# A nanobody against a DnaB-like domain, change by change

Our target was the DNA helicase DnaB-like N-terminal domain-containing protein from Gordonia.

Target sequence: MSATLTVSLLAATFDASPGMIVSALTLVTPEDVRLLDAPTAECLDMVLAMAKNGDQPAPVLLNAELMRHGLYSGHRGELVKNRVLDAVTTAVPGVRVFEYASAVLAEVVRARMISAADAIAERARDGAEADAWQTFIREGAAVRMLWERLCAARGVAA

Starting nanobody, numbered sequentially along its chain: QVQLVESGGGLVQAGGSLRLSCAASGFTFPLSLMAWYRQAPGKQRELVAAILGDTLIGYADFVKGRFTISRGNAKNTVYLQMNSLSVEDTAVYYCATITYNPGQRRERYWGQGTQVTVSS

Predicted complex (target, then binder):
């Protein structure tokens, strides 16, 4: 569903400064992205690691790092390759990296809400009463944390 | 100044082969993405194949193993070998690159295109 936005976020990091990259990927982390698009999240893990080291993740350098770490092998590696190729063929200005991070975070919030609702419903149907309640509390807290991050990114009250 | 010049297009019978070339100048060729796109009449321009460096190669699903992208870094040229052509492959084929220059933002460039026509 969100591979186009997640790939656009990845593409935007290719021209963003290391400081902007760290800030954007603190707003929406690679682990958040993994909920929507695990292969792109793997690319963003490497981009973030490079940026934290002060390195600009130009596409050739990102490609070299992903290959050096064995991240292109197997079926999952083919998906990672495809995400890099999609990102390098997308024209996205790096100055928009925060806009894409915010948009991806909004999709993460939506996906987490749906996931939370499914988990709550399953536990309410079949689980012990106390377990269903604890699932509701735990899932609600996880969604609330993401919602508060999105509101902060937009400058609005949660 | 970035220049991309395609060649090798033409008329070919279904089942035939063509080899497209794209001569590149005005940028750091080995560091750039090189890609082939195509555009059939009335359709959107679509990616056919892309190559980044020497090692990362991808193809659109419709290629189905029939086309091969390659590059000759000594000649600053990217190639598209097209085999088992069908009428559905009739289009203008464009070479493209996205360049990275220190201190400058990412820019995408297109060639003028070369016509490929596949007759039945």
């Amino acid at each position: 569903m969100s591979a186009t936005l997640t790939v656009s976020l990845l593409a935007a990091t290719f021209d963003a400064s290391p400081g902007m990259i760290v800030s954007a990927l603190t707003l929406v982390t690679p682990e958040d992205v993994r909920l929507l698009d695990a292969p792109t999240a793997e690319c963003l893990d490497m981009v973030l690691a490079m940026a934290k080291n002060g390195d600009q993740p130009a596409p050739v350098l990102l490609n070299a790092e992903l290959m050096r770490h064995g991240l292109y092998s197997g079926h999952r590696g083919e998906l990672v390759k495809n995400r890099v190729l999609d990102a390098v063929t997308t024209a996205v200005p790096g100055v928009r990296v925060f806009e894409y991070a915010s948009a991806v975070l909004a999709e993460v919030v939506r996906a987490r809400m749906i996931s939370a609702a499914d988990a709550i419903a399953e536990r309410a149907r079949d689980g012990a009463e106390a377990d269903a309640w604890q699932t509701f509390i735990r899932e609600g807290a996880a969604v609330r944390m993401l919602w508060e991050r999105l509101c902060a990114a937009r400058g609005v009250a949660a | 100044q970035v220049q991309l010049v395609e060649s090798g297009g033409g008329l070919v019978q279904a089942g035939g082969s063509l080899r497209l070339s794209c001569a590149a100048s005005g940028f750091t060729f080995p560091l750039s993405l090189m890609a082939w796109y195509r555009q059939a009449p009335g359709k959107q321009r679509e990616l056919v194949a892309a190559i980044l460096g020497d090692t990362l190669i991808g193809y659109a699903d419709f290629v189905k193993g029939r086309f091969t992208i390659s590059r000759g870094n000594a000649k600053n040229t990217v190639y598209l070998q097209m085999n088992s052509l069908s009428v559905e492959d009739t289009a203008v084929y464009y070479c493209a690159t996205i360049t990275y220059n220190p201190g400058q933002r990412r820019e995408r460039y297109w060639g003028q295109g070369t016509q490929v026509t596949v007759s039945s």

Every structure and binding outcome here was predicted by computation, and none was measured in an assay.

## Around target residues L85 and T89

Let's begin with the nanobody changes L33S, L56Y and R108T. Together they were predicted to diminish binding sharply. Originally, L33 in CDR1 had rested on the target's V88 and T89, L56 in CDR2 had nestled among target N63, Y72, K81, V84 and L85, and R108 in CDR3 had hydrogen-bonded to the target's T89 backbone. The variant could not be placed reliably, and no single change could be blamed.

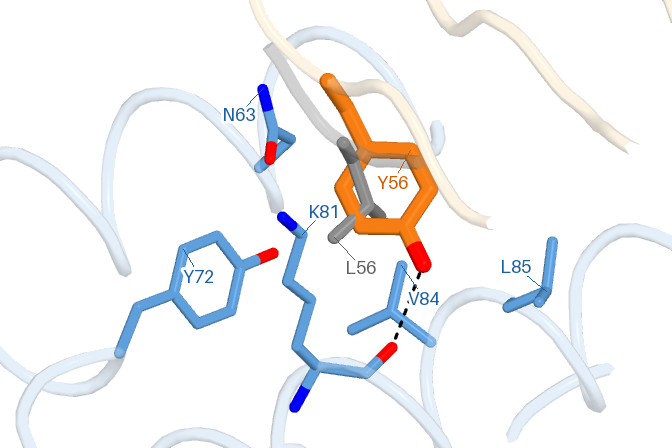
L56Y beside target N63, Y72, K81, V84 and L85, with the old side chain gray, the new one orange and target residues blue. These views use one predicted model apiece and draw its polar contacts as dashes; only those that persist from model to model count as bonds in the text.

## CDR3 near target residues D15 and A91

R105G alone left predicted binding essentially unchanged. The arginine had no consistent partner, and the glycine only grazed target D15. Next door, the binder's R106 gained a backbone hydrogen bond to D15 and lost its bond to the target's A11 backbone, perhaps an even trade. The starting design stayed.

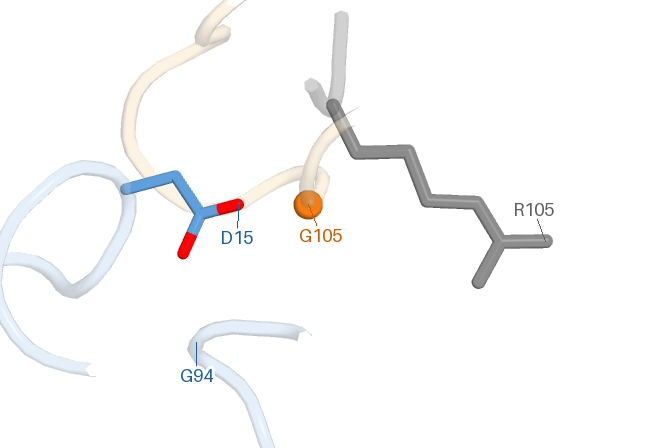
R105G with target D15 and G94.

Next came I98V with R106A, a variant expected to be a stronger binder. R106 had hydrogen-bonded to the target backbone at A11, A87, V88 and T90. Alanine instead bonded through its own backbone to target D15 and lay against target A91. Binder position 98 shifted from target T89 to A91, and the binder's R108 gained a bond to the target's T90 backbone. Smaller side chains may have let the loop settle more comfortably. This became the best design so far.

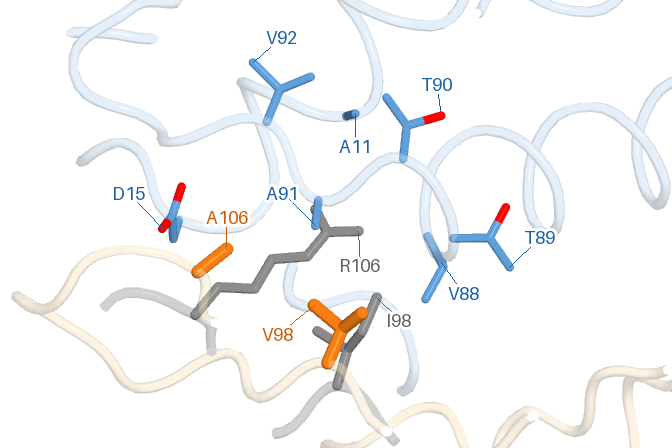
R106A and I98V with target A11, D15, V88, T89, T90 and A91.

Combining V98I, Y100F and N101R was predicted to diminish binding, and none was kept. The binder's F100 retained tyrosine's contacts with target F14, P59 and V88 but, lacking the hydroxyl, lost the hydrogen bond to the V88 backbone. Its I98 reached target T89 as well as A91, and its R101 brushed target D15. The lost bond was one possible cost.

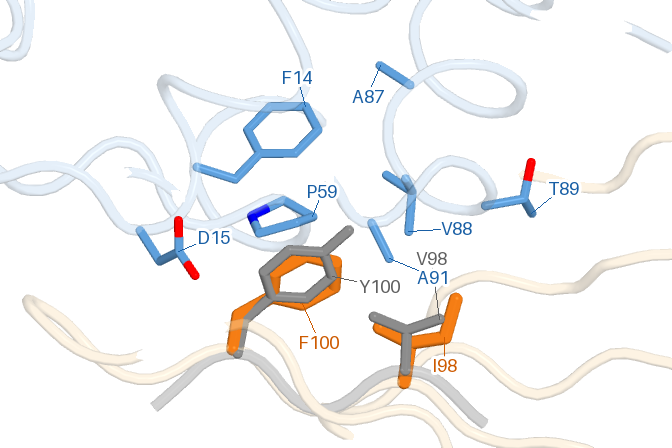
Y100F and V98I with target F14, P59, V88, T89 and A91.

## The loops around target residue V88

A variant carrying L33V, G53T and R105G was predicted to boost binding. The binder's V33 kept target V88 but let go of T89, its T53 made a faint new contact with target N63, and its G105 backbone hydrogen-bonded to target D15. The binder's V98 also picked up target T89. Notice that other contacts disappeared, including hydrogen bonds from binder T55 to target N63 and from binder R108 to target T90. Glycine's flexibility may have helped in this altered loop, though it had made no difference earlier. All three changes went forward.

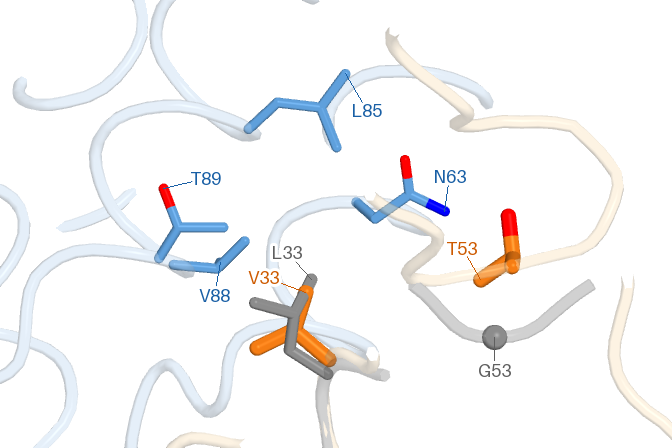
L33V and G53T with target N63, L85, V88 and T89.

With T53G, V98I and Y100F, the nanobody was expected to be a much weaker binder than the best design so far. Its position 53 lost the light touch on target N63, position 98 lost target A91, and position 100 lost the bond to the target's V88 backbone. Gains elsewhere, including the restored bond from binder T55 to N63, apparently did not compensate.

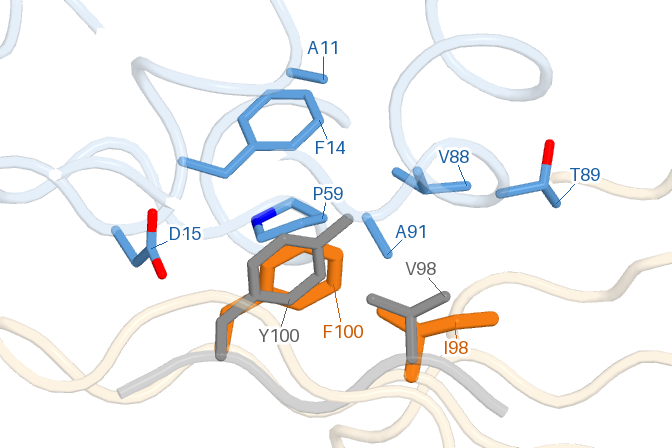
Y100F and V98I with target F14, D15, P59, V88, T89 and A91.

What about Y100F and N101R alone? That pair was predicted to diminish binding and was dropped. The binder's F100 again traded a hydrogen bond for nonpolar contact with target V88, while its R101 merely skimmed target D15, as the asparagine had. The opposite charges formed no steady salt bridge.

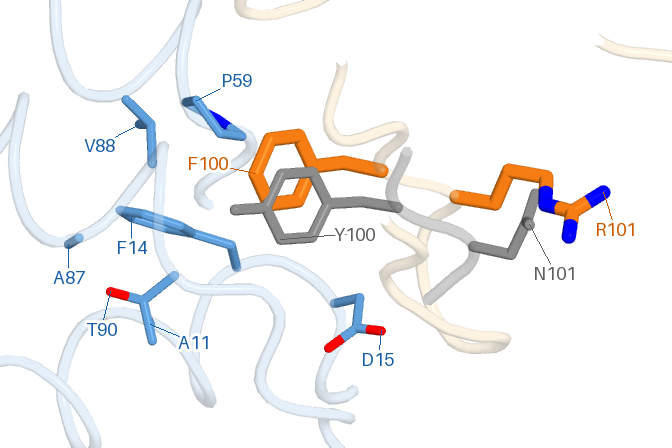
Y100F and N101R with target F14, D15, P59 and V88.

Y100F then appeared with I57M and E107R, and this combination was predicted to boost binding. The binder's F100 lay against target F14, D15, P59 and V88, so tyrosine's hydrogen bond was evidently dispensable. Binder positions 57 and 107 only grazed target L85 and A91, respectively, both before and after. The contacts did not really explain why this combination fared differently. It became the best design so far.

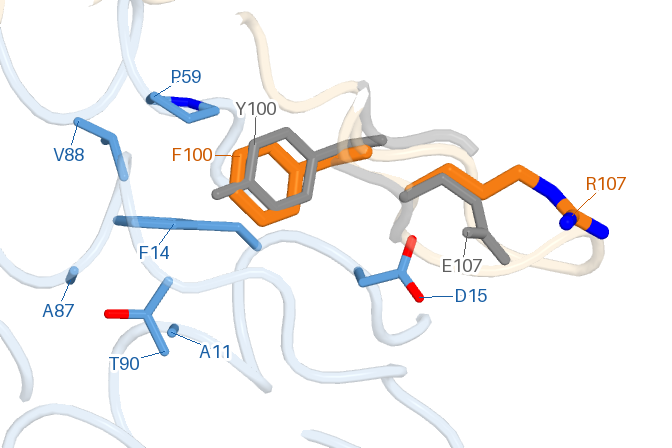
Y100F and E107R with target F14, D15, P59 and V88.

Adding T99L gave what was expected to be a stronger binder still, and it was kept. Neither threonine nor leucine made lasting contact with the target. An effect on the shape of CDR3 was plausible, but only an inference.

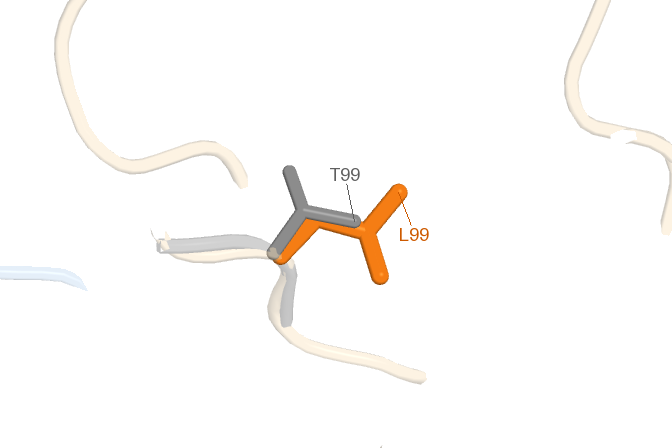
T99L, with no target residue near enough to draw.

## The nonpolar surface at target residues P59, V84 and F14

L52V with R108F was predicted to diminish binding greatly. The binder's L52 had covered target P59 and V60, whereas the shorter valine met V60 and V88. Its F108 still touched target A91 but could not replace arginine's hydrogen bond to the T89 backbone. The binder's V98 also lost target T89 and A91, suggesting that the disturbance had spread. Both changes were discarded.

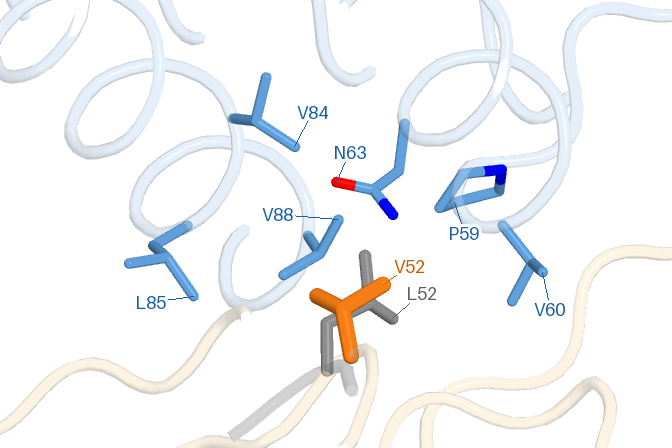
L52V with target P59, V60 and V88.

On its own, L56R was expected to make a far weaker binder. Leucine had fitted against target K81, V84 and L85, and with arginine no dependable binding arrangement emerged. A long, positively charged side chain probably suited neither the greasy patch nor the nearby lysine. Leucine stayed.

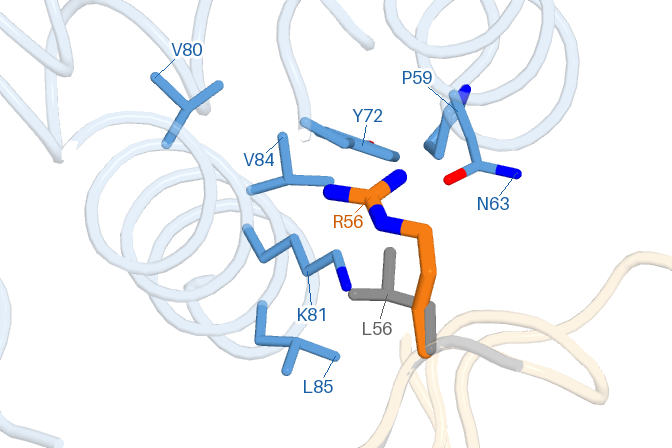
L56R, with the variant laid onto the earlier design's pose, beside target N63, Y72, K81, V84 and L85.

The trio V98K, F100L and G105R was also predicted to diminish binding severely and was set aside. The binder's V98 had contacted target T89 and A91, its F100 had covered target F14, P59 and V88, and its G105 had brushed target D15. Adding charge and removing an aromatic ring could both have hurt, but without a trustworthy model of the complex, the cause stayed open.

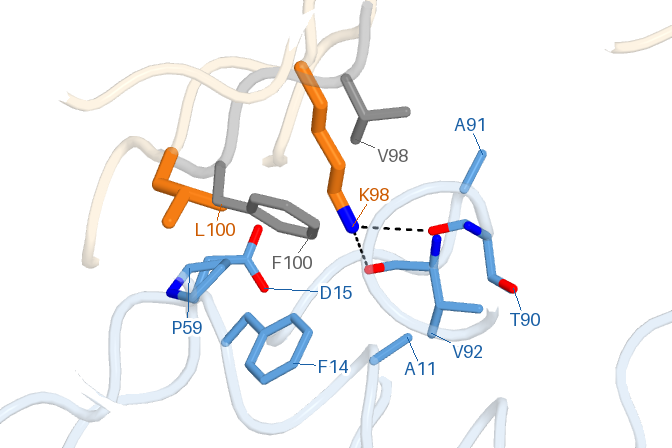
F100L and V98K with target F14, D15, P59 and A91.

## Around target residues D15, P93 and V60

With G105H, we had a variant expected to be a weaker binder. Histidine reached target P93, and the binder's G103 gained a backbone-to-backbone bond with target D15. However, the binder's P102 and A106 no longer pressed against D15. The larger residue may have pulled the loop out of a better fit, and glycine remained.

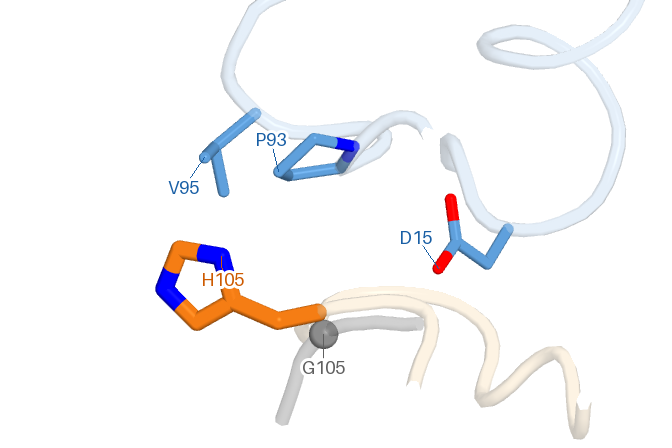
G105H with target D15, P93 and V95.

P30A, L31A and N101R together were predicted to boost binding. Both CDR1 alanines lightly touched target V60, a new contact only for position 30. Binder position 101 kept a backbone hydrogen bond to target D15. Such small differences left the gain unexplained, but all three changes joined the best design so far.

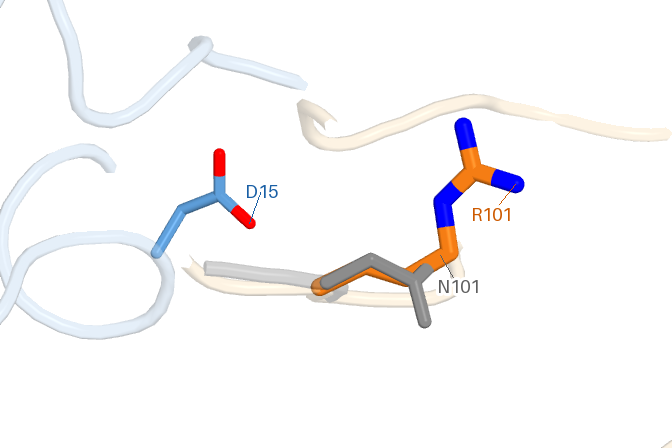
N101R with target D15.

Pairing A30P with A106T was predicted to diminish binding, so both alanines stayed. The binder's T106 added a side-chain hydrogen bond to target D15 and contacts with target V92 and P93, while its position 30 still grazed target V60. Either proline's rigidity or threonine's bulk might have outweighed those additions.

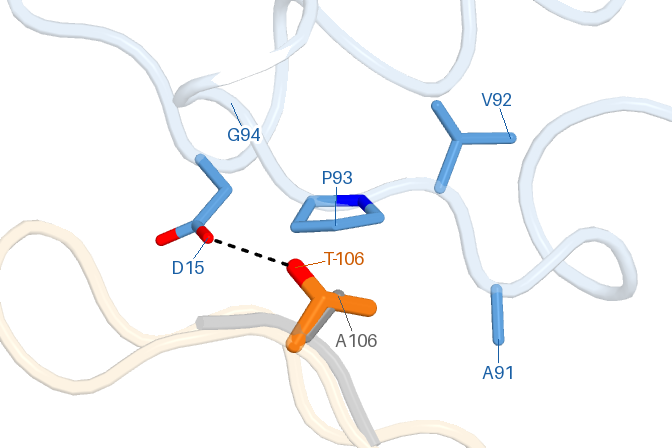
A106T with target D15, A91, V92 and P93.

The P102H variant was expected to be a weaker binder too. Proline had sat against target D15 and Q56, whereas histidine found no stable partner, and the binder's R108 lost contact with target A91. Proline probably supplied both a compact surface and a useful bend in the loop.

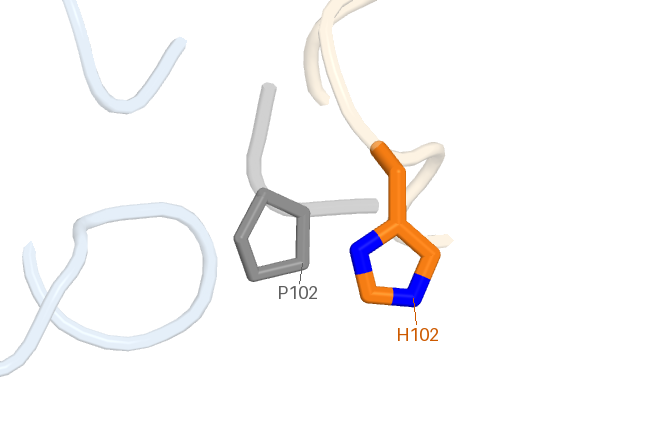
P102H, with the old binder laid onto the new pose and no target residue near enough to draw.

## The interface as a whole

The best design overall was the one that emerged from P30A, L31A and N101R. It also carried L33V, G53T, I57M, I98V, T99L, Y100F, R105G, R106A and E107R. Its interface was modelled confidently, and it was expected to be a much stronger binder than the start.

Final sequence: QVQLVESGGGLVQAGGSLRLSCAASGFTFAASVMAWYRQAPGKQRELVAAILTDTLMGYADFVKGRFTISRGNAKNTVYLQMNSLSVEDTAVYYCATVLFRPGQGARRYWGQGTQVTVSS

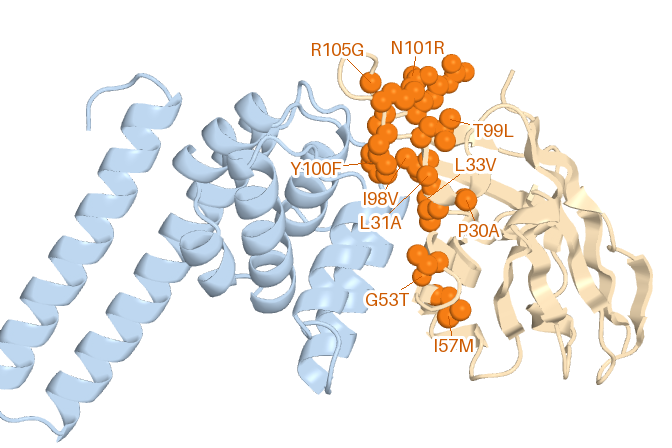
The whole final complex, with the target pale blue, the binder pale orange and side chains that differ from the start as orange spheres.

So what did this target want? The predictions favored a nonpolar core: binder L56 against target K81, V84 and L85, binder L52 against target P59 and V60, and an aromatic ring at binder position 100 over target F14, P59 and V88. Compact valines at binder positions 33 and 98 covered target V88, T89 and A91, although neither was tested alone.

Beside that core, the predictions favored hydrogen bonds involving backbone atoms. The binder's R108 reached the target's T89 backbone, and the binder's backbone at 101 and 106 held target D15, in a loop with proline at 102, glycine at 105 and alanine at 106.

The clearest things to avoid in the binder were arginine at 56 and histidine at 102 or 105. Combined changes also cast suspicion on shortening L52, replacing R108, and putting isoleucine or lysine at 98. Extra contacts alone were a poor guide, because the predictions seemed to favor keeping the nonpolar surface covered and CDR3 settled against the target's D15.